# Fitting a minibinder to a YjjG-family nucleotidase

A phenylalanine stands on a helix of our target, a noncanonical pyrimidine nucleotidase of the YjjG family. A tyrosine and a methionine extend this oily patch, and charged side chains line its edges. A 66-residue minibinder is modelled against it.

Target sequence: MYKYILCDLDNTILDFKKGEETAIKHVFESEGVTFSDELYTRYHDINVGLWRELEAGRVDKHHVLTYRFEIFFKTLGIDVDGAVKEQIFREHINNSHELVDGALQFLDYLKGKGYILCTATNGVFYTQMKRMKDAGILDYFSHHFISEEIGYEKPHHNFFKHCIETLEVKDLSEVLMIGDTYTSDIIGAHQFGIDSCYYGVRQVDATYHIEKLEEIKSIL

Starting binder: QRLTEAELDVIYPGPAIALYRRLVRKLGRSGNPVAQQFLRFAKKEIRQRKFNQAYQSLELMEEHFK

Every structure here is computed, as is every verdict on whether a change strengthens, weakens or maintains binding; nothing is measured.

The binder's second helix lays Phe38 and Phe41 against that phenylalanine, the target's Phe125. Its third helix places Leu60 by the target's Tyr126 and Met129. Each mutant is built on the current lead, initially the starting binder, and compared with it. All changes are in the binder.

## 1. F41V

Predicted affinity holds about steady, and the lead stays. The smaller valine still touches the target's Phe125 and Glu149 but misses Glu148, while binder Lys44 loses its hydrogen bond to the Glu149 backbone. An aromatic ring seems optional here.

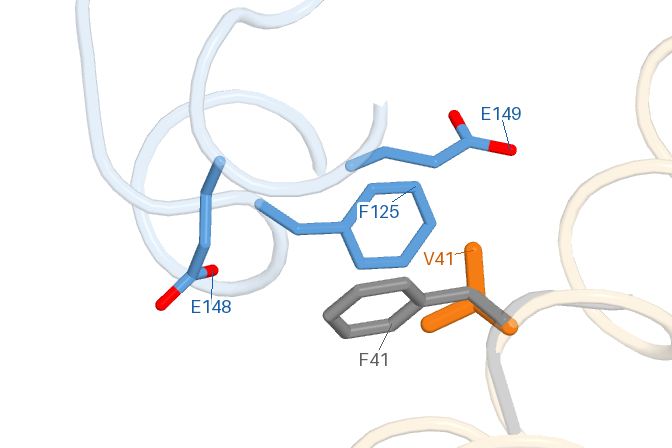
F41V beside target Phe125, Glu148 and Glu149, with the old side chain in gray, the new one in orange and target residues in blue. Here and below, any dashes link polar atoms that lie close in one sampled model; the text goes by what most predictions agree on, which may be fewer bonds.

## 2. F38L + F41L

This pair is predicted to diminish binding sharply. The original rings cover the target's Phe125, Met129, Leu138, Glu148 and Glu149; with leucines, the binder finds no reliable placement. Since position 41 tolerates valine, suspicion falls on position 38, though neither leucine is tested alone.

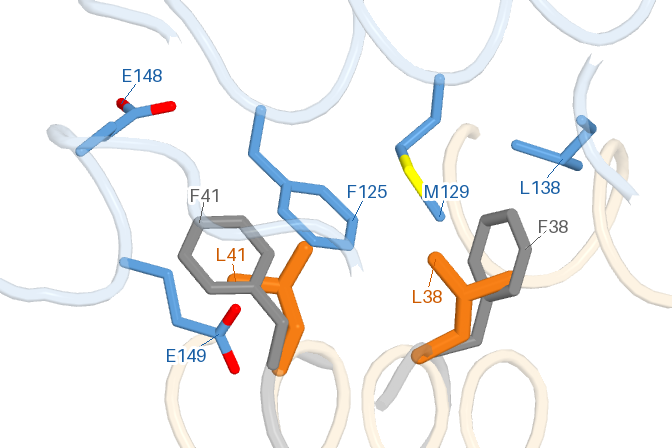
F38L + F41L laid onto the earlier pose, with target Phe125, Met129, Leu138, Glu148 and Glu149.

## 3. L60F

Predicted affinity decreases steeply. Leu60, on the third helix, nestles among the target's Tyr126, Met129, Lys130 and Lys133. Phenylalanine keeps these neighbors and adds Leu138, but binder His64 trades packing against Lys133 for a hydrogen bond, and Arg40 loses its salt bridge to target Glu149. The ring may be too bulky to seat without disturbing the interface.

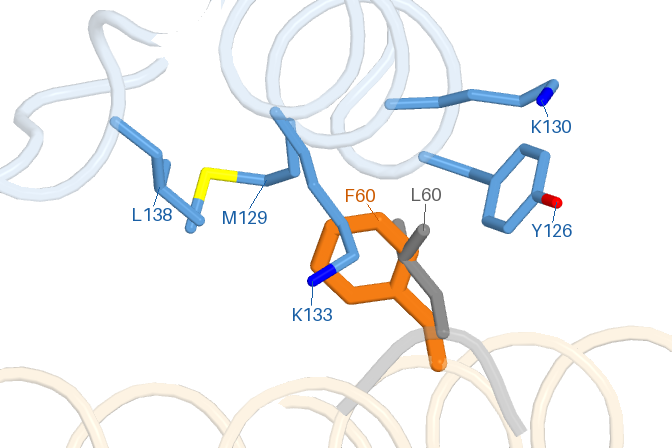
L60F among target Tyr126, Met129, Lys130, Lys133 and Leu138.

## 4. F38I + F41M + E63L

The mutant is far inferior by the score. Ile38 retains the target's Met129 but loses Phe125 and Leu138, and Met41 gives up Glu148, as valine did. Position 63 only grazes target Lys133 either way. Lost coverage at position 38 is the likeliest cause, although the changes cannot be separated.

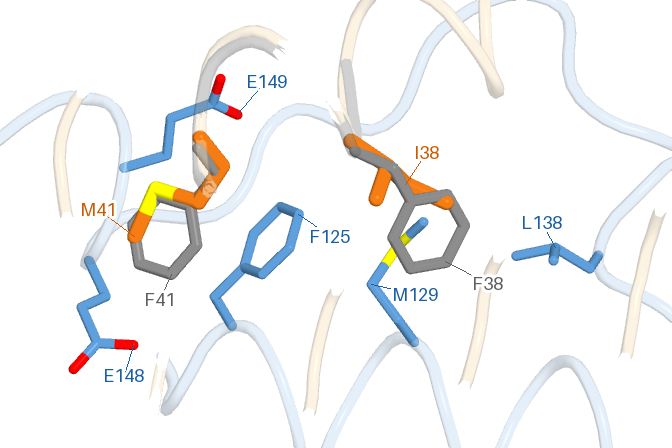
F38I and F41M with target Phe125, Met129, Leu138, Glu148 and Glu149.

## 5. S57N

Predicted affinity increases, and this mutant becomes the current lead. Ser57, on the third helix, hardly reaches the target's Phe125 and Tyr126, whereas asparagine rests against both. Its longer side chain probably fills a gap, showing that a polar residue can supply useful packing.

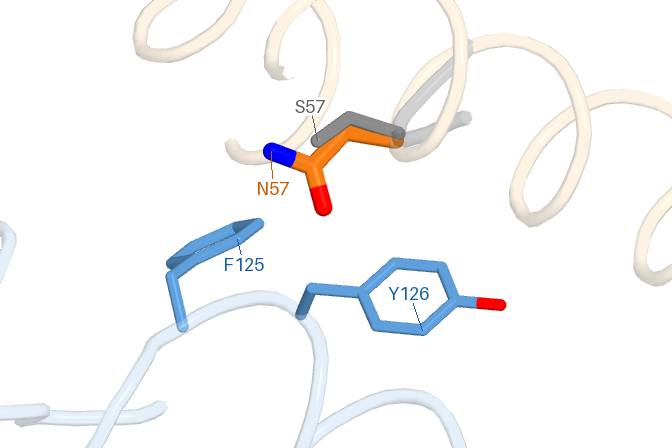
S57N next to target Phe125 and Tyr126.

## 6. L27H + A35V + Q37L

Together these are predicted to boost binding, and all three join the lead. On the second helix, Gln37 hydrogen-bonds to the target's Glu149 and the backbone of His144. Leucine gives up those bonds and packs against Phe125, His144 and Glu149. Binder Pro33 and Val34 now meet target His143 and His144, respectively, while Glu63 loses a salt bridge to target Lys133.

A better hydrophobic fit at position 37 is a plausible explanation. Positions 27 and 35 make no lasting target contact, but could contribute through the fold.

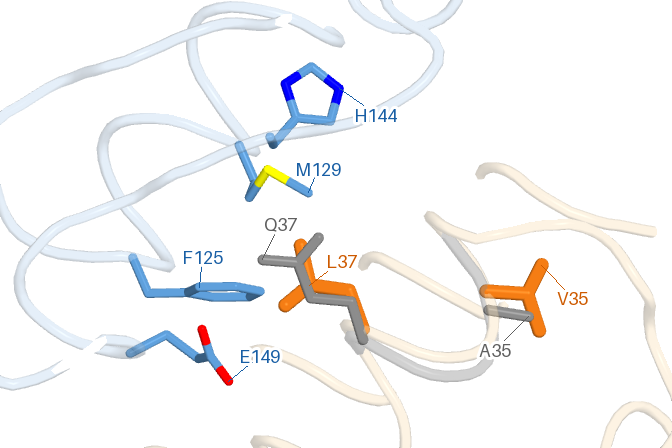
Q37L and A35V, with the old binder laid onto the new pose, near target Phe125, Met129, His144 and Glu149.

## 7. P13K + E45L

The pair is superior by the score and is carried forward. Neither position holds a steady contact with the target before or after, so contacts do not explain the gain. Removing a proline from the first helix might stabilize it, but that is conjecture.

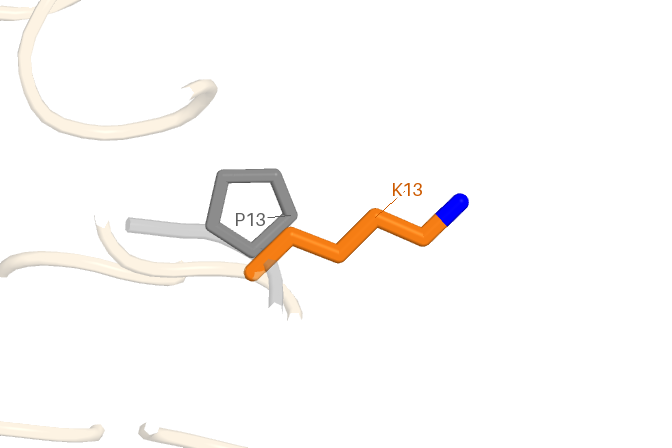
P13K, with no target residue close enough to be drawn.

## 8. V34W + R40Q + L60I

Predicted affinity decreases greatly, so the lead is unchanged. Trp34, on the second helix, adds the target's Leu138 to valine's contact with His144. Gln40 drops the salt bridge to Glu149, and Ile60 loses Met129 and Lys133. Crowding at position 34 and a poorer fit for isoleucine, which branches closer to the backbone than leucine, are both possible causes.

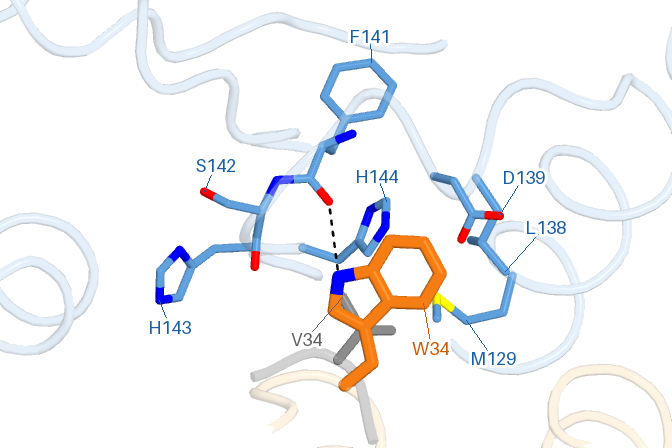
V34W near target Met129, Leu138, Asp139 and the stretch from Phe141 to His144.

## 9. L3R + L37F + F65H

These changes are predicted to diminish binding severely. Phe37 lies against the target's His143 and His144, abandoning Phe125 and Glu149, while binder Pro33 and Val34 lose their hold on those histidines. The ring may be displacing its neighbors. The other changes look peripheral: loop position 3 skims target Gln87 either way, and His65 loses a faint touch on Asp139.

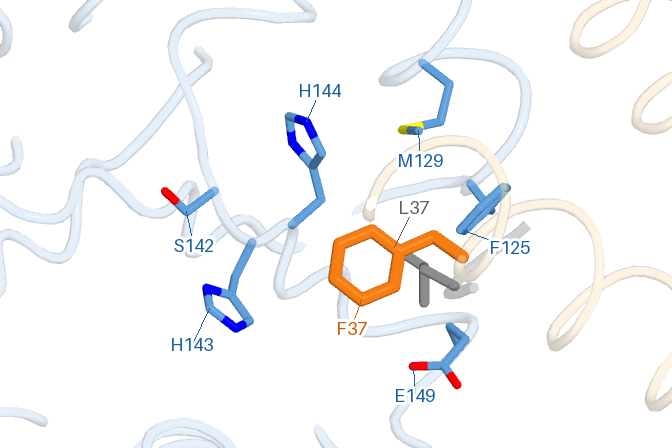
L37F with target Phe125, Met129, Ser142, His143, His144 and Glu149.

## 10. F38Y + L60N + E63D

Predicted affinity decreases, though less drastically than in the previous mutant. Tyr38 preserves the ring's contacts with the target's Phe125 and Met129, and Asp63 turns packing against Lys133 into a salt bridge. Asn60, however, loses Met129. Placing a polar amide beside that greasy side chain may cost more than the new charge pair returns.

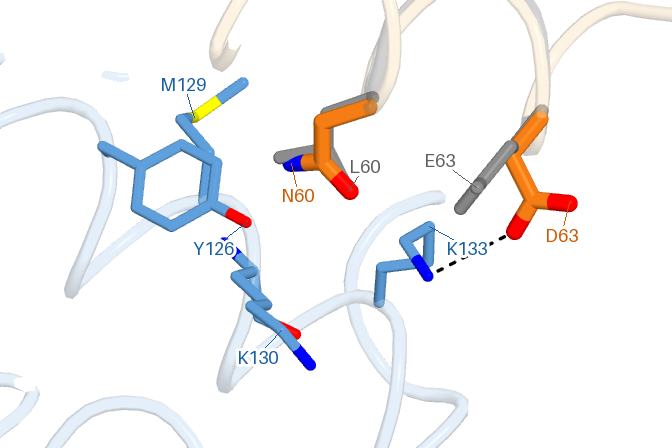
L60N and E63D with target Tyr126, Met129, Lys130 and Lys133.

## 11. F38I + E63Y + H64Q

By the score, this combination is much inferior. No dependable pose emerges, so the new contacts are unknown. It removes the Phe38 ring along with His64, which in the lead lies against the target's Lys133, Leu138 and Asp139 and hydrogen-bonds to the last. Glu63's packing on Lys133 is also at stake, leaving the blame unassigned.

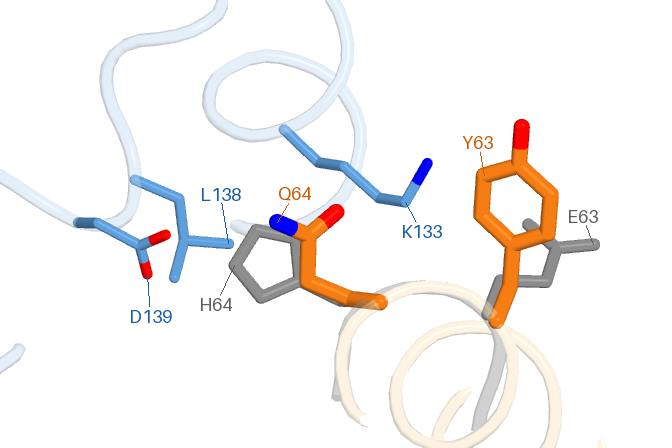
E63Y and H64Q laid onto the earlier pose, beside target Lys133, Leu138 and Asp139.

## 12. V34Y

Predicted affinity decreases dramatically. Tyrosine keeps valine's contact with the target's His144, packs against Leu138, and hydrogen-bonds to Asp139 and the Leu138 backbone. Other contacts appear too, including a hydrogen bond from binder Gln53 to target Glu148.

Yet binder Pro33, Leu37 and Asn57 part from target His143, His144 and Phe125, respectively. The large ring seems to shift the binder out of a better fit, which would also suit the earlier result with tryptophan.

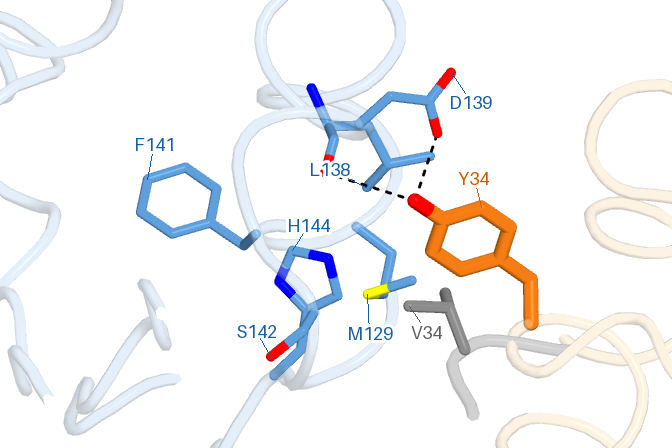
V34Y near target Met129, Leu138, Asp139, Phe141, Ser142 and His144.

## 13. V34D + F38W + F65Y

A large decrease in predicted affinity follows. Asp34 loses the target's His144 and brings its negative charge close to Asp139, where repulsion is likely. Binder Pro33 also slips off His143, and His64 stops packing against Asp139. Trp38 keeps Phe125 and Met129, while Tyr65 has no stable contact. The charge clash is the clearest suspect, but it is not isolated.

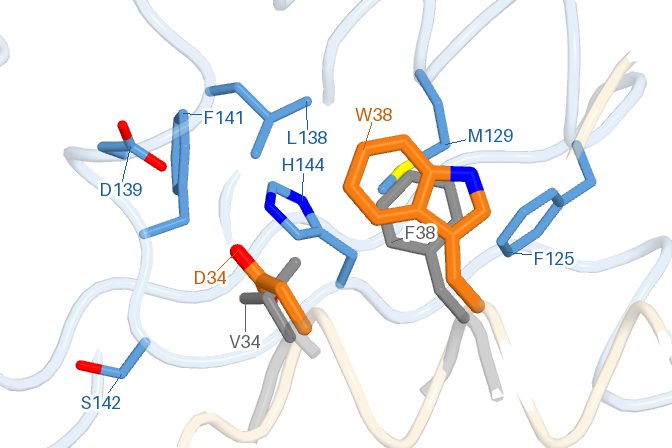
V34D and F38W with target Phe125, Met129, Leu138, Asp139, Phe141, Ser142 and His144.

## 14. R40Q

Predicted affinity is essentially unchanged, and the lead keeps arginine. Glutamine forfeits the second helix's salt bridge to the target's Glu149 without replacing it. Surface charge pairs often add little because water competes for both partners. This points to V34W, L60I or both as the trouble in mutant 8.

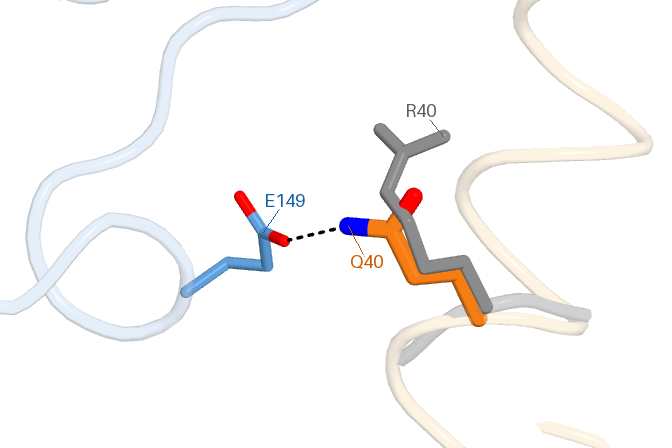
R40Q beside target Glu149.

## 15. E63R

The mutant is about level with the lead by the score and is not adopted. Glu63 leans on the target's Lys133, whereas arginine merely brushes Tyr126, Lys130 and Lys133; binder His64 gains a hydrogen bond to Lys133. Tolerance of a charge reversal suggests that this third-helix position sits at the forgiving edge of the interface.

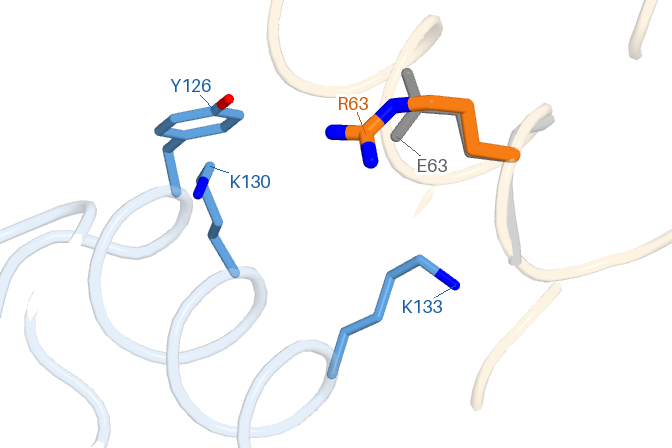
E63R near target Tyr126, Lys130 and Lys133.

## What this target wants

The best design is mutant 7, carrying P13K + L27H + A35V + Q37L + E45L + S57N. Its predicted affinity is far above that of the starting binder, and its interface is modelled with confidence.

Final binder: QRLTEAELDVIYKGPAIALYRRLVRKHGRSGNPVVQLFLRFAKKLIRQRKFNQAYQNLELMEEHFK

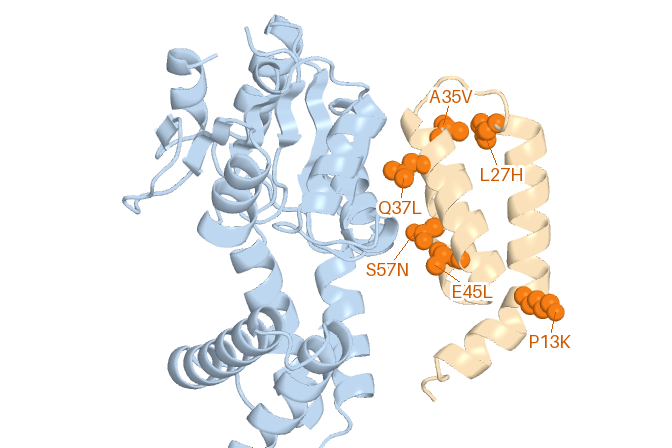
The final complex, with the target in pale blue, the binder in pale orange and side chains that differ from the start as orange spheres.

The predictions favor a closely fitted, largely hydrophobic surface over the target's Phe125, Tyr126 and Met129. On the binder, that means leucine at 60, asparagine over serine at 57, and probably phenylalanine at 38, although that position is never changed alone. Leucine at 37 and a small, nonpolar valine at 34 extend the fit toward target His144. Binder His64, facing Leu138 and Asp139, looks worth keeping on weaker evidence.

The edges allow more freedom: valine at 41, glutamine at 40 and arginine at 63 each preserve predicted binding. The predictions disfavor large rings at 34 and 60 and, more tentatively, a ring at 37, an aliphatic residue at 38, a polar one at 60 or an acid near target Asp139. Extra hydrogen bonds and salt bridges appear to be a poor trade when they come at the expense of the central packing.